The binder covered a surface of a bacterial ABM domain-containing protein where helices ran beside a strand. The site offered a hydrophobic patch, acidic side chains and backbone groups available for hydrogen bonding.

Target sequence: MEIRKNETQLVCIARFIAKEGESDQLIKNLHALLLPTHQEGGCIRYELNQSIDNPHVITFIEKFYDQKTFDSHCNQKYIVDFFKGDKPDHVKEFDVSLHKEILK

Starting minibinder, 88 residues: MSERVKRIAKYIDRIMENGKKGNISAKTAALFATFYFYNLAAAVGKDKEALEKKKKEIEKFLEEGLGGDEKLVEEFKKTLEEIVKKFQ

A model of the two together, with the target as the first chain:
């Protein structure tokens, strides 16, 4: 059986670590991104998750049709405003990693 | 230098490399690099030399990757300077 990868769609894992005592506010701010992102034509998956083992760790699991639609998402006003606005004050650490989906 | 500072510095390096390789656009890489830089500035405290070194590296990336959009390059540079001032 040959391992196949999705060479077009882009999977992104965005991990946030909230500042001590600020996880609820961070979640509220990130939650506001869900509906607008799901309404983007290129969004296939956009799910917000809280780690069971460390509740300060909040993760998006994302998938987009291609690099172009992912870049379009990242440059939406509500995304740009999140990263440049007062919302970074709740974030201790952020990491984004890019993946190709392994196909059945 | 703390492990957090080292880790954030690596995130900056990796996102800029992804932008250079075309895995994401240079504009997207710049946005994330700027956000990482904010977290770096908060983490380094008063180590102004280390922060200025990383700022210059990001600025070089901005010029090389976004140089055709001079206004955007200057907007990102201004944001980096504002971050430095906030944590002086």
């Amino acid at each position: 059986m040959e391992i196949r990868k999705n060479e077009t769609q882009l999977v992104c894992i965005a991990r946030f670590i909230a500042k001590e005592g600020e996880s609820d506010q961070l979640i509220k701010n990130l939650h506001a991104l869900l509906l607008p992102t799901h309404q983007e034509g290129g969004c296939i998956r956009y799910e917000l998750n809280q780690s069971i083992d460390n509740p300060h760790v909040i993760t998006f699991i994302e998938k987009f049709y291609d690099q172009k639609t992912f870049d379009s998402h990242c440059n939406q006003k509500y995304i740009v405003d999140f990263f440049k606005g007062d919302k970074p004050d709740h974030v201790k650490e952020f990491d984004v990693s890019l993946h190709k989906e392994i196909l059945k | 230098m703390s492990e957090r500072v080292k880790r954030i510095a690596k995130y900056i390096d990796r996102i800029m490399e992804n932008g250079k390789k075309g895995n994401i656009s240079a504009k997207t890489a710049a946005l994330f690099a700027t956000f990482y830089f904010y977290n770096l500035a908060a983490a380094v405290g008063k180590d102004k030399e280390a922060l200025e070194k990383k700022k210059k590296e990001i600025e070089k990336f901005l010029e090389e990757g976004l140089g055709g959009d001079e206004k955007l390059v200057e907007e990102f540079k201004k944001t980096l300077e504002e971050i430095v001032k906030k944590f002086q």

All structures and outcomes here were computed, not measured in a lab. Each mutant was compared with the parent sequence, the best design up to that point. Mutated positions always belong to the binder.

The first mutant changed L to E at position 31, where leucine in helix 2 rested against target V80, F83 and K84. With glutamate there, predicted affinity fell sharply, and the parent sequence stayed. The binder could not be placed reliably, probably because a charge was costly to bury in this largely hydrophobic patch.

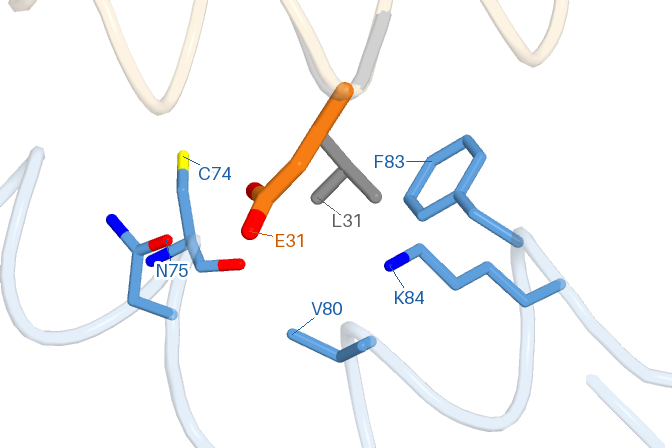
L to E at position 31, overlaid on the parent pose, with the old side chain gray, the new one orange, and target residues including V80, F83 and K84 blue. Only one of the repeated predictions is pictured each time, with dashes for its possible hydrogen bonds; only those that persist from model to model count as bonds in the text.

Y to H at position 36 replaced a tyrosine that lay against target F94 and D95 and hydrogen-bonded to the V96 backbone. Modelled binding was greatly reduced, and the mutation was dropped. No dependable arrangement emerged, so the contacts did not explain histidine's poor showing.

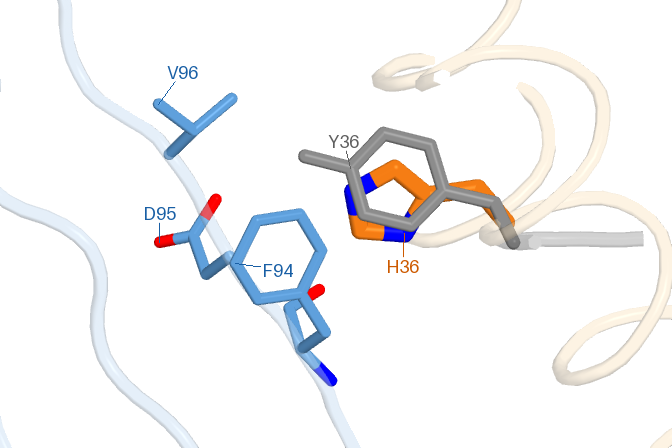
Y to H at position 36, beside target F94, D95 and V96.

One mutant combined R to W at position 4, R to Q at position 14 and K to L at position 27. The old residues touched target K92, D95 and V96, and N75, respectively. The computed verdict was a large loss, and none was kept. Placement was uncertain; removing three positive charges, including a salt bridge to target D95, may have contributed.

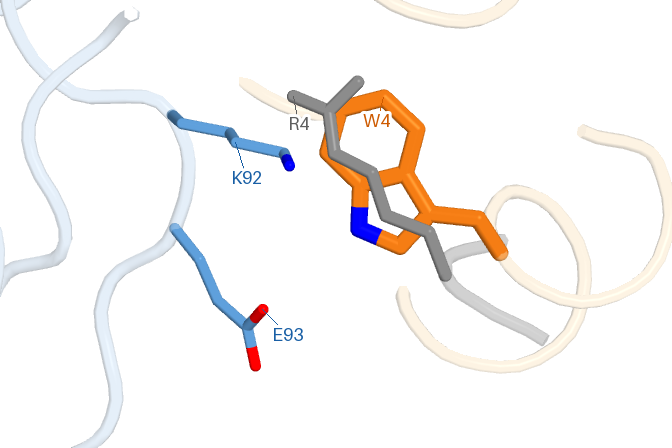
R to W at position 4, near target K92 and E93.

R to A at position 7 replaced a helix 1 arginine that formed a salt bridge with target E93. Expected affinity fell steeply, so arginine stayed. Alanine made no lasting contact, and binder Y11, I24 and S25 also lost interactions, suggesting that the bridge helped seat the wider interface.

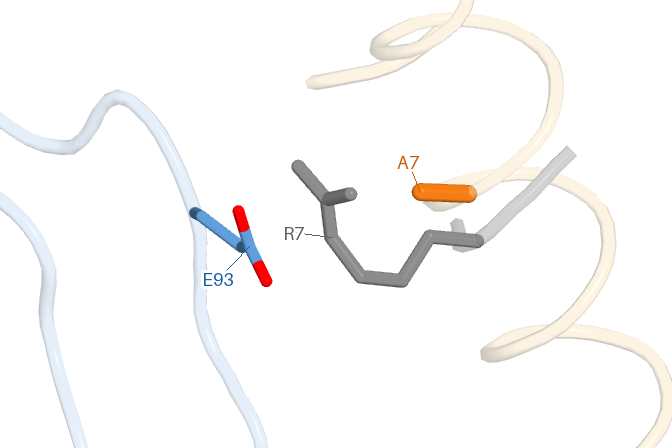
R to A at position 7, with target E93.

Next came I to L at position 24, K to N at position 27 and K to S at position 86. The original residues touched target F70, touched N75 and paired with D89, respectively. Binding was predicted to be much reduced, and the set was discarded. Without a trustworthy bound structure, the cause remained unclear.

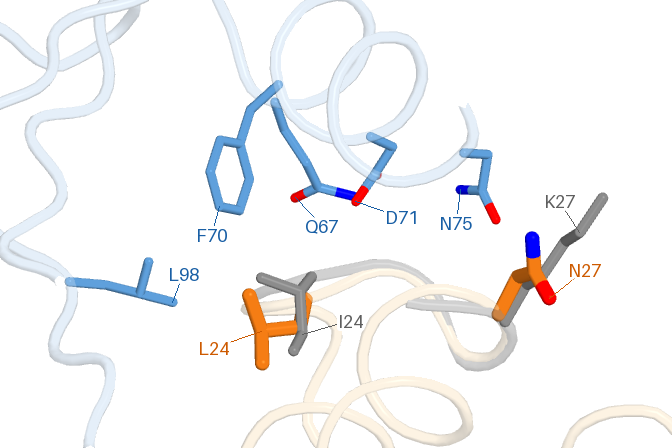
I to L at position 24 and K to N at position 27, overlaid on the parent pose near target F70 and N75.

Y to R at position 11 replaced a tyrosine that lay along target E93, F94 and D95 and hydrogen-bonded to R15 and E93. The verdict was a predicted gain, and this became the parent sequence. Arginine formed salt bridges with both E93 and D95, and both it and binder N39 hydrogen-bonded to the target F94 backbone. A positive side chain probably suited the two acids better than a neutral ring.

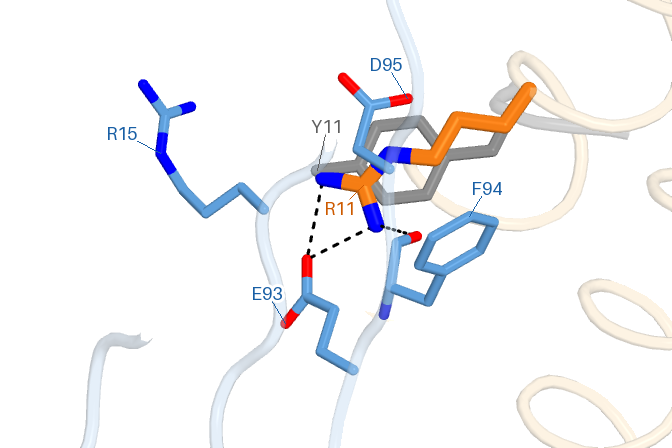
Y to R at position 11, with target R15, E93, F94 and D95.

R to K at position 14 came with N to E at position 23. The arginine paired with target D95, while the loop asparagine only grazed Q67 and L98. Modelled affinity fell, and the parent sequence stood. Lysine held no steady contact, glutamate stayed peripheral, and binder Y36 and N39 lost hydrogen bonds to the strand. A looser hold there may have mattered, though neither mutation was isolated.

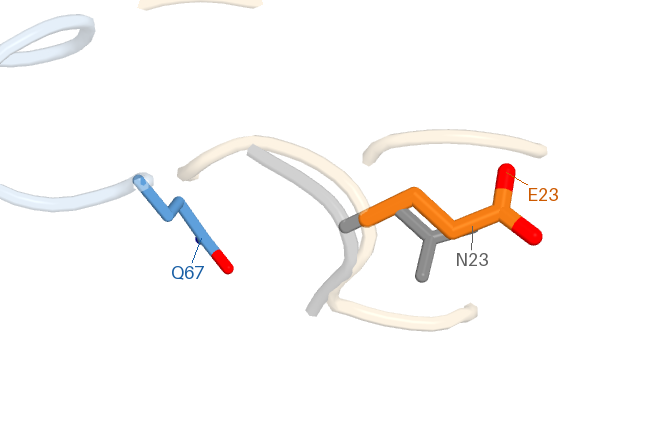
N to E at position 23, near target Q67.

Another mutant carried Y to Q at position 36, Y to S at position 38 and F to Y at position 76. Binder Y36 contacted target F94 through V96, Y38 met target P88 and D89, and F76 had no regular partner. Predicted binding was enhanced, and all three entered the parent sequence. Glutamine touched target F94 and bonded to its backbone, serine made no stable contact, and the new tyrosine reached target K84. Binder R4 also gained a salt bridge to target E93. Together these gains presumably outweighed the contacts surrendered.

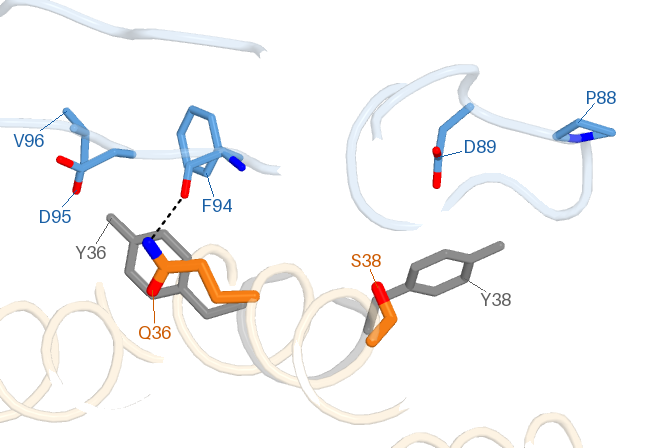
Y to Q at position 36 and Y to S at position 38, with target P88, D89 and F94 through V96.

R to K at position 14 was then paired with N to M at position 18. The arginine engaged target D95 and the V96 backbone, and the asparagine touched L98. The computed verdict was a gain, and both were carried forward. Here lysine kept the salt bridge and backbone bond, while methionine lay against L98. A nonpolar partner plausibly suited that leucine, but methionine was not tested alone.

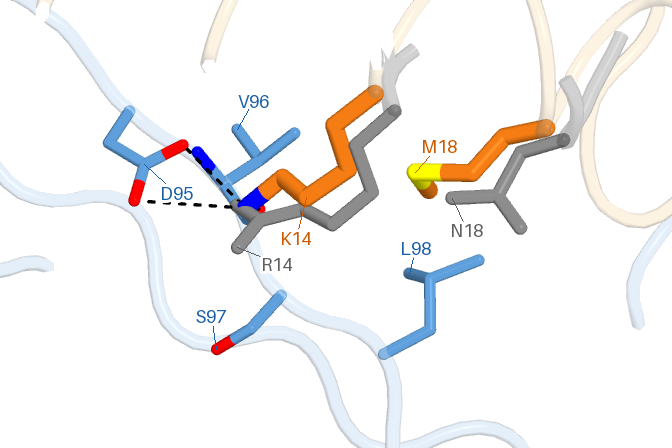
R to K at position 14 and N to M at position 18, along target D95 through L98.

R to Q at position 4 and N to L at position 23 altered one residue engaging target K92 and E93 and another skimming Q67 and L98. Expected affinity held about steady, and neither was adopted. Glutamine hydrogen-bonded to E93, perhaps offsetting the lost salt bridge, while leucine remained marginal.

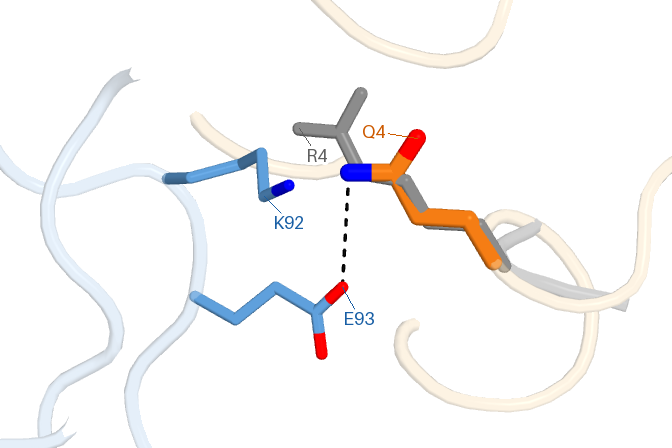
R to Q at position 4, with target K92 and E93.

N to V at position 23, at the rim near target Q67 and L98, accompanied F to L at position 32, whose ring sat among target C74, F83, F94 and V96. Modelled binding was reduced, and the pair was dropped. Valine stayed peripheral, while leucine kept F83 and F94 but lost C74 and V96, suggesting an underfilled pocket.

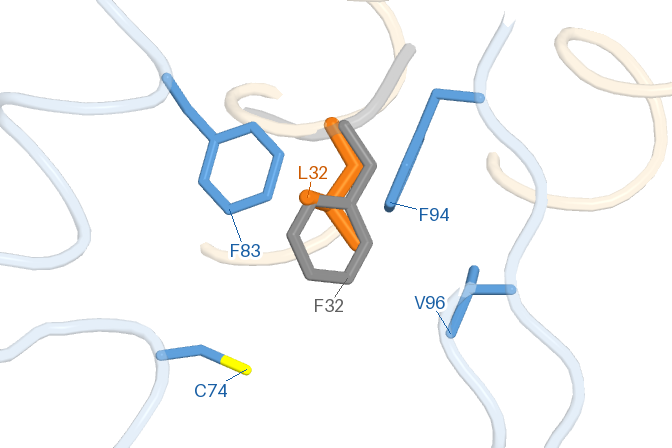
F to L at position 32, among target C74, F83, F94 and V96.

R to Y at position 11, K to S at position 14 and T to R at position 28 came together. The basic residues paired with the strand's acids, and threonine touched target C74 and hydrogen-bonded to D71 and N75. The predicted verdict was a heavy loss, leaving the parent sequence unchanged. No reliable complex emerged; lost salt bridges and crowding at position 28 were both plausible causes.

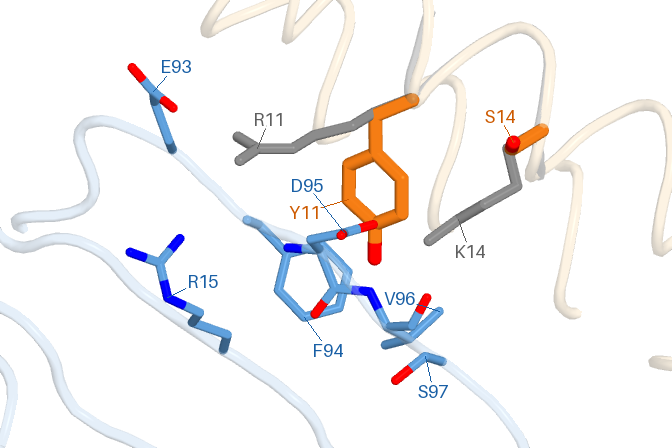
R to Y at position 11 and K to S at position 14, overlaid on the parent pose near target E93, D95 and V96.

R to L at position 4 was tried with N to L at position 23, replacing the partner of target K92 and E93 and the residue brushing Q67 and L98. Computed affinity stayed roughly level, and neither was kept. Binder L4 still touched K92 and E93, and the L23 backbone bonded to target Q67. Both positions appeared tolerant.

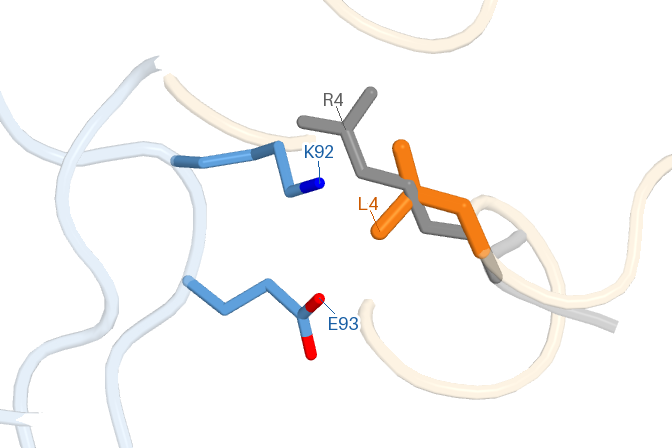
R to L at position 4, with target K92 and E93.

Y to F at position 76 removed the hydroxyl from a helix 4 residue touching target K84. Binding was predicted to be roughly maintained, and tyrosine stayed. That contact disappeared, as did the salt bridge from binder E75 to K84, so both probably contributed little.

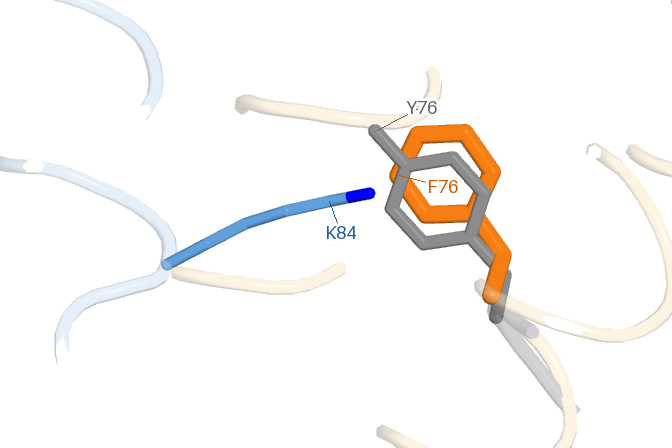
Y to F at position 76, near target K84.

R to N at position 11, K to E at position 27 and Q to Y at position 36 changed the partners of target E93 and D95, N75, and F94, respectively. The modelled verdict was a loss, and the set was discarded. Asparagine scarcely reached the strand, glutamate still touched N75, and tyrosine contacted F94 through V96. The missing salt bridges at position 11 offered a likely but unisolated explanation.

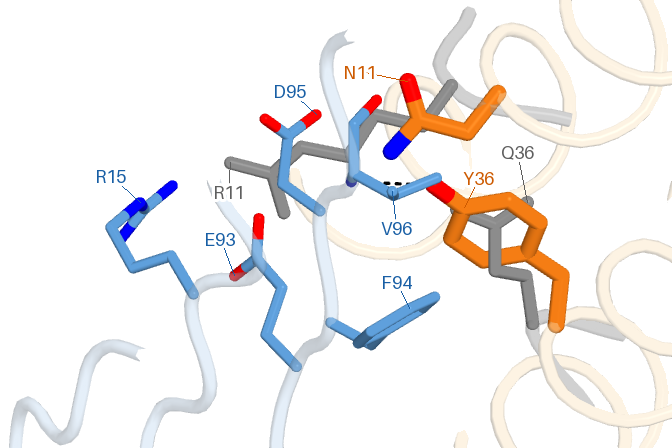
R to N at position 11 and Q to Y at position 36, along target E93 through V96.

F to L at position 32 was also tested alone, replacing the ring among target C74, F83, F94 and V96. Predicted affinity fell, so phenylalanine remained. Leucine again missed C74 and V96, supporting the inference that the larger ring filled this pocket better.

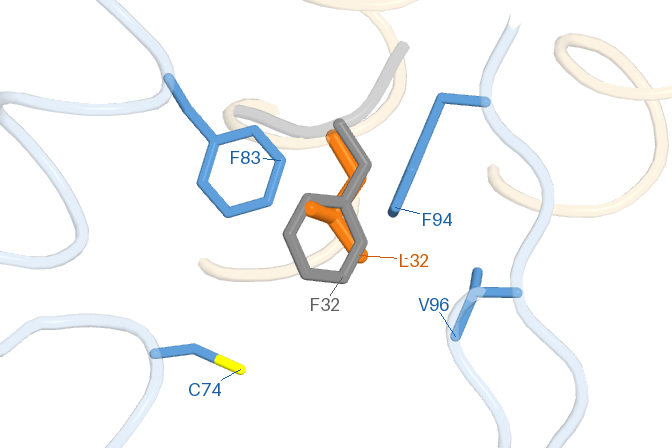
F to L at position 32, with target C74, F83, F94 and V96.

T to Y at position 28 was combined with F to L at position 32. Threonine touched target C74 and bonded to D71 and N75, while phenylalanine occupied the hydrophobic pocket. Expected binding was greatly reduced, and the pair was rejected. Tyrosine kept only C74, leucine kept only F83 and F94, and binder R11, G22 and S25 lost polar contacts. Since the leucine alone cost less, the bulky tyrosine probably deepened the loss.

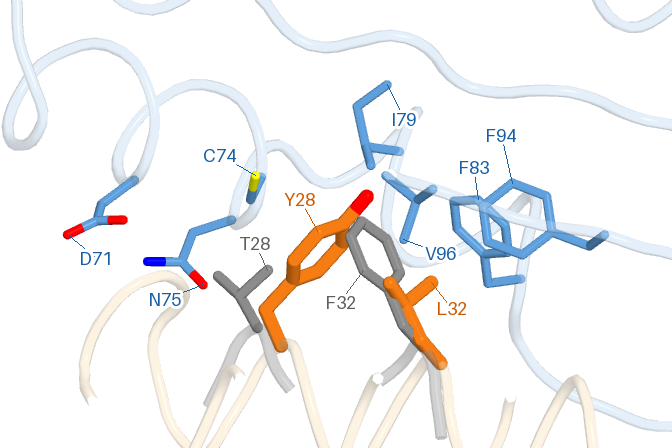
T to Y at position 28 and F to L at position 32, near target D71, C74, N75, F83 and F94.

The best design carried R11, K14, M18, Q36, S38 and Y76, and was predicted to bind far better than the start, with a confidently modelled interface.

Best sequence: MSERVKRIAKRIDKIMEMGKKGNISAKTAALFATFQFSNLAAAVGKDKEALEKKKKEIEKFLEEGLGGDEKLVEEYKKTLEEIVKKFQ

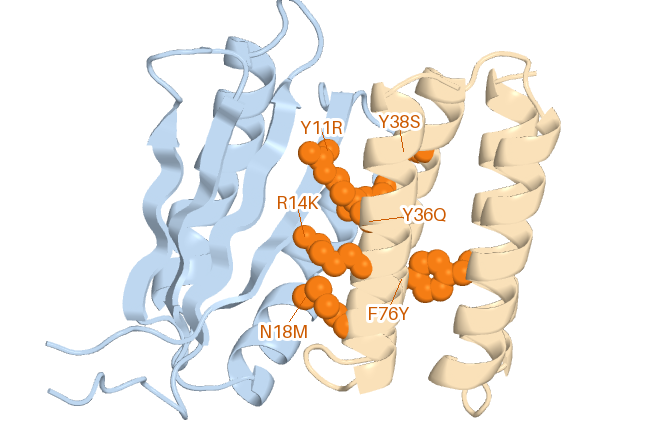
The whole complex, with the target pale blue, the binder pale orange and side chains differing from the start as orange spheres.

Overall, the predictions favored a hydrophobic centre, with binder L31, F32 and the unvaried F35 covering the patch around target F83 and F94. Beside it they favored arginines at positions 7 and 11 and a basic residue at 14, facing target E93 and D95. Position 28 appeared to suit small, polar threonine, which reached target D71 and N75. Binder M18 against target L98 and binder Q36 against the strand backbone were supported only in combination with other mutations, while positions 4, 23 and 76 allowed some variation. The predictions argued against an acid at 31, a smaller aliphatic residue at 32, bulk at 28, histidine at 36, and stripping positive charge from positions 7, 11 and 14.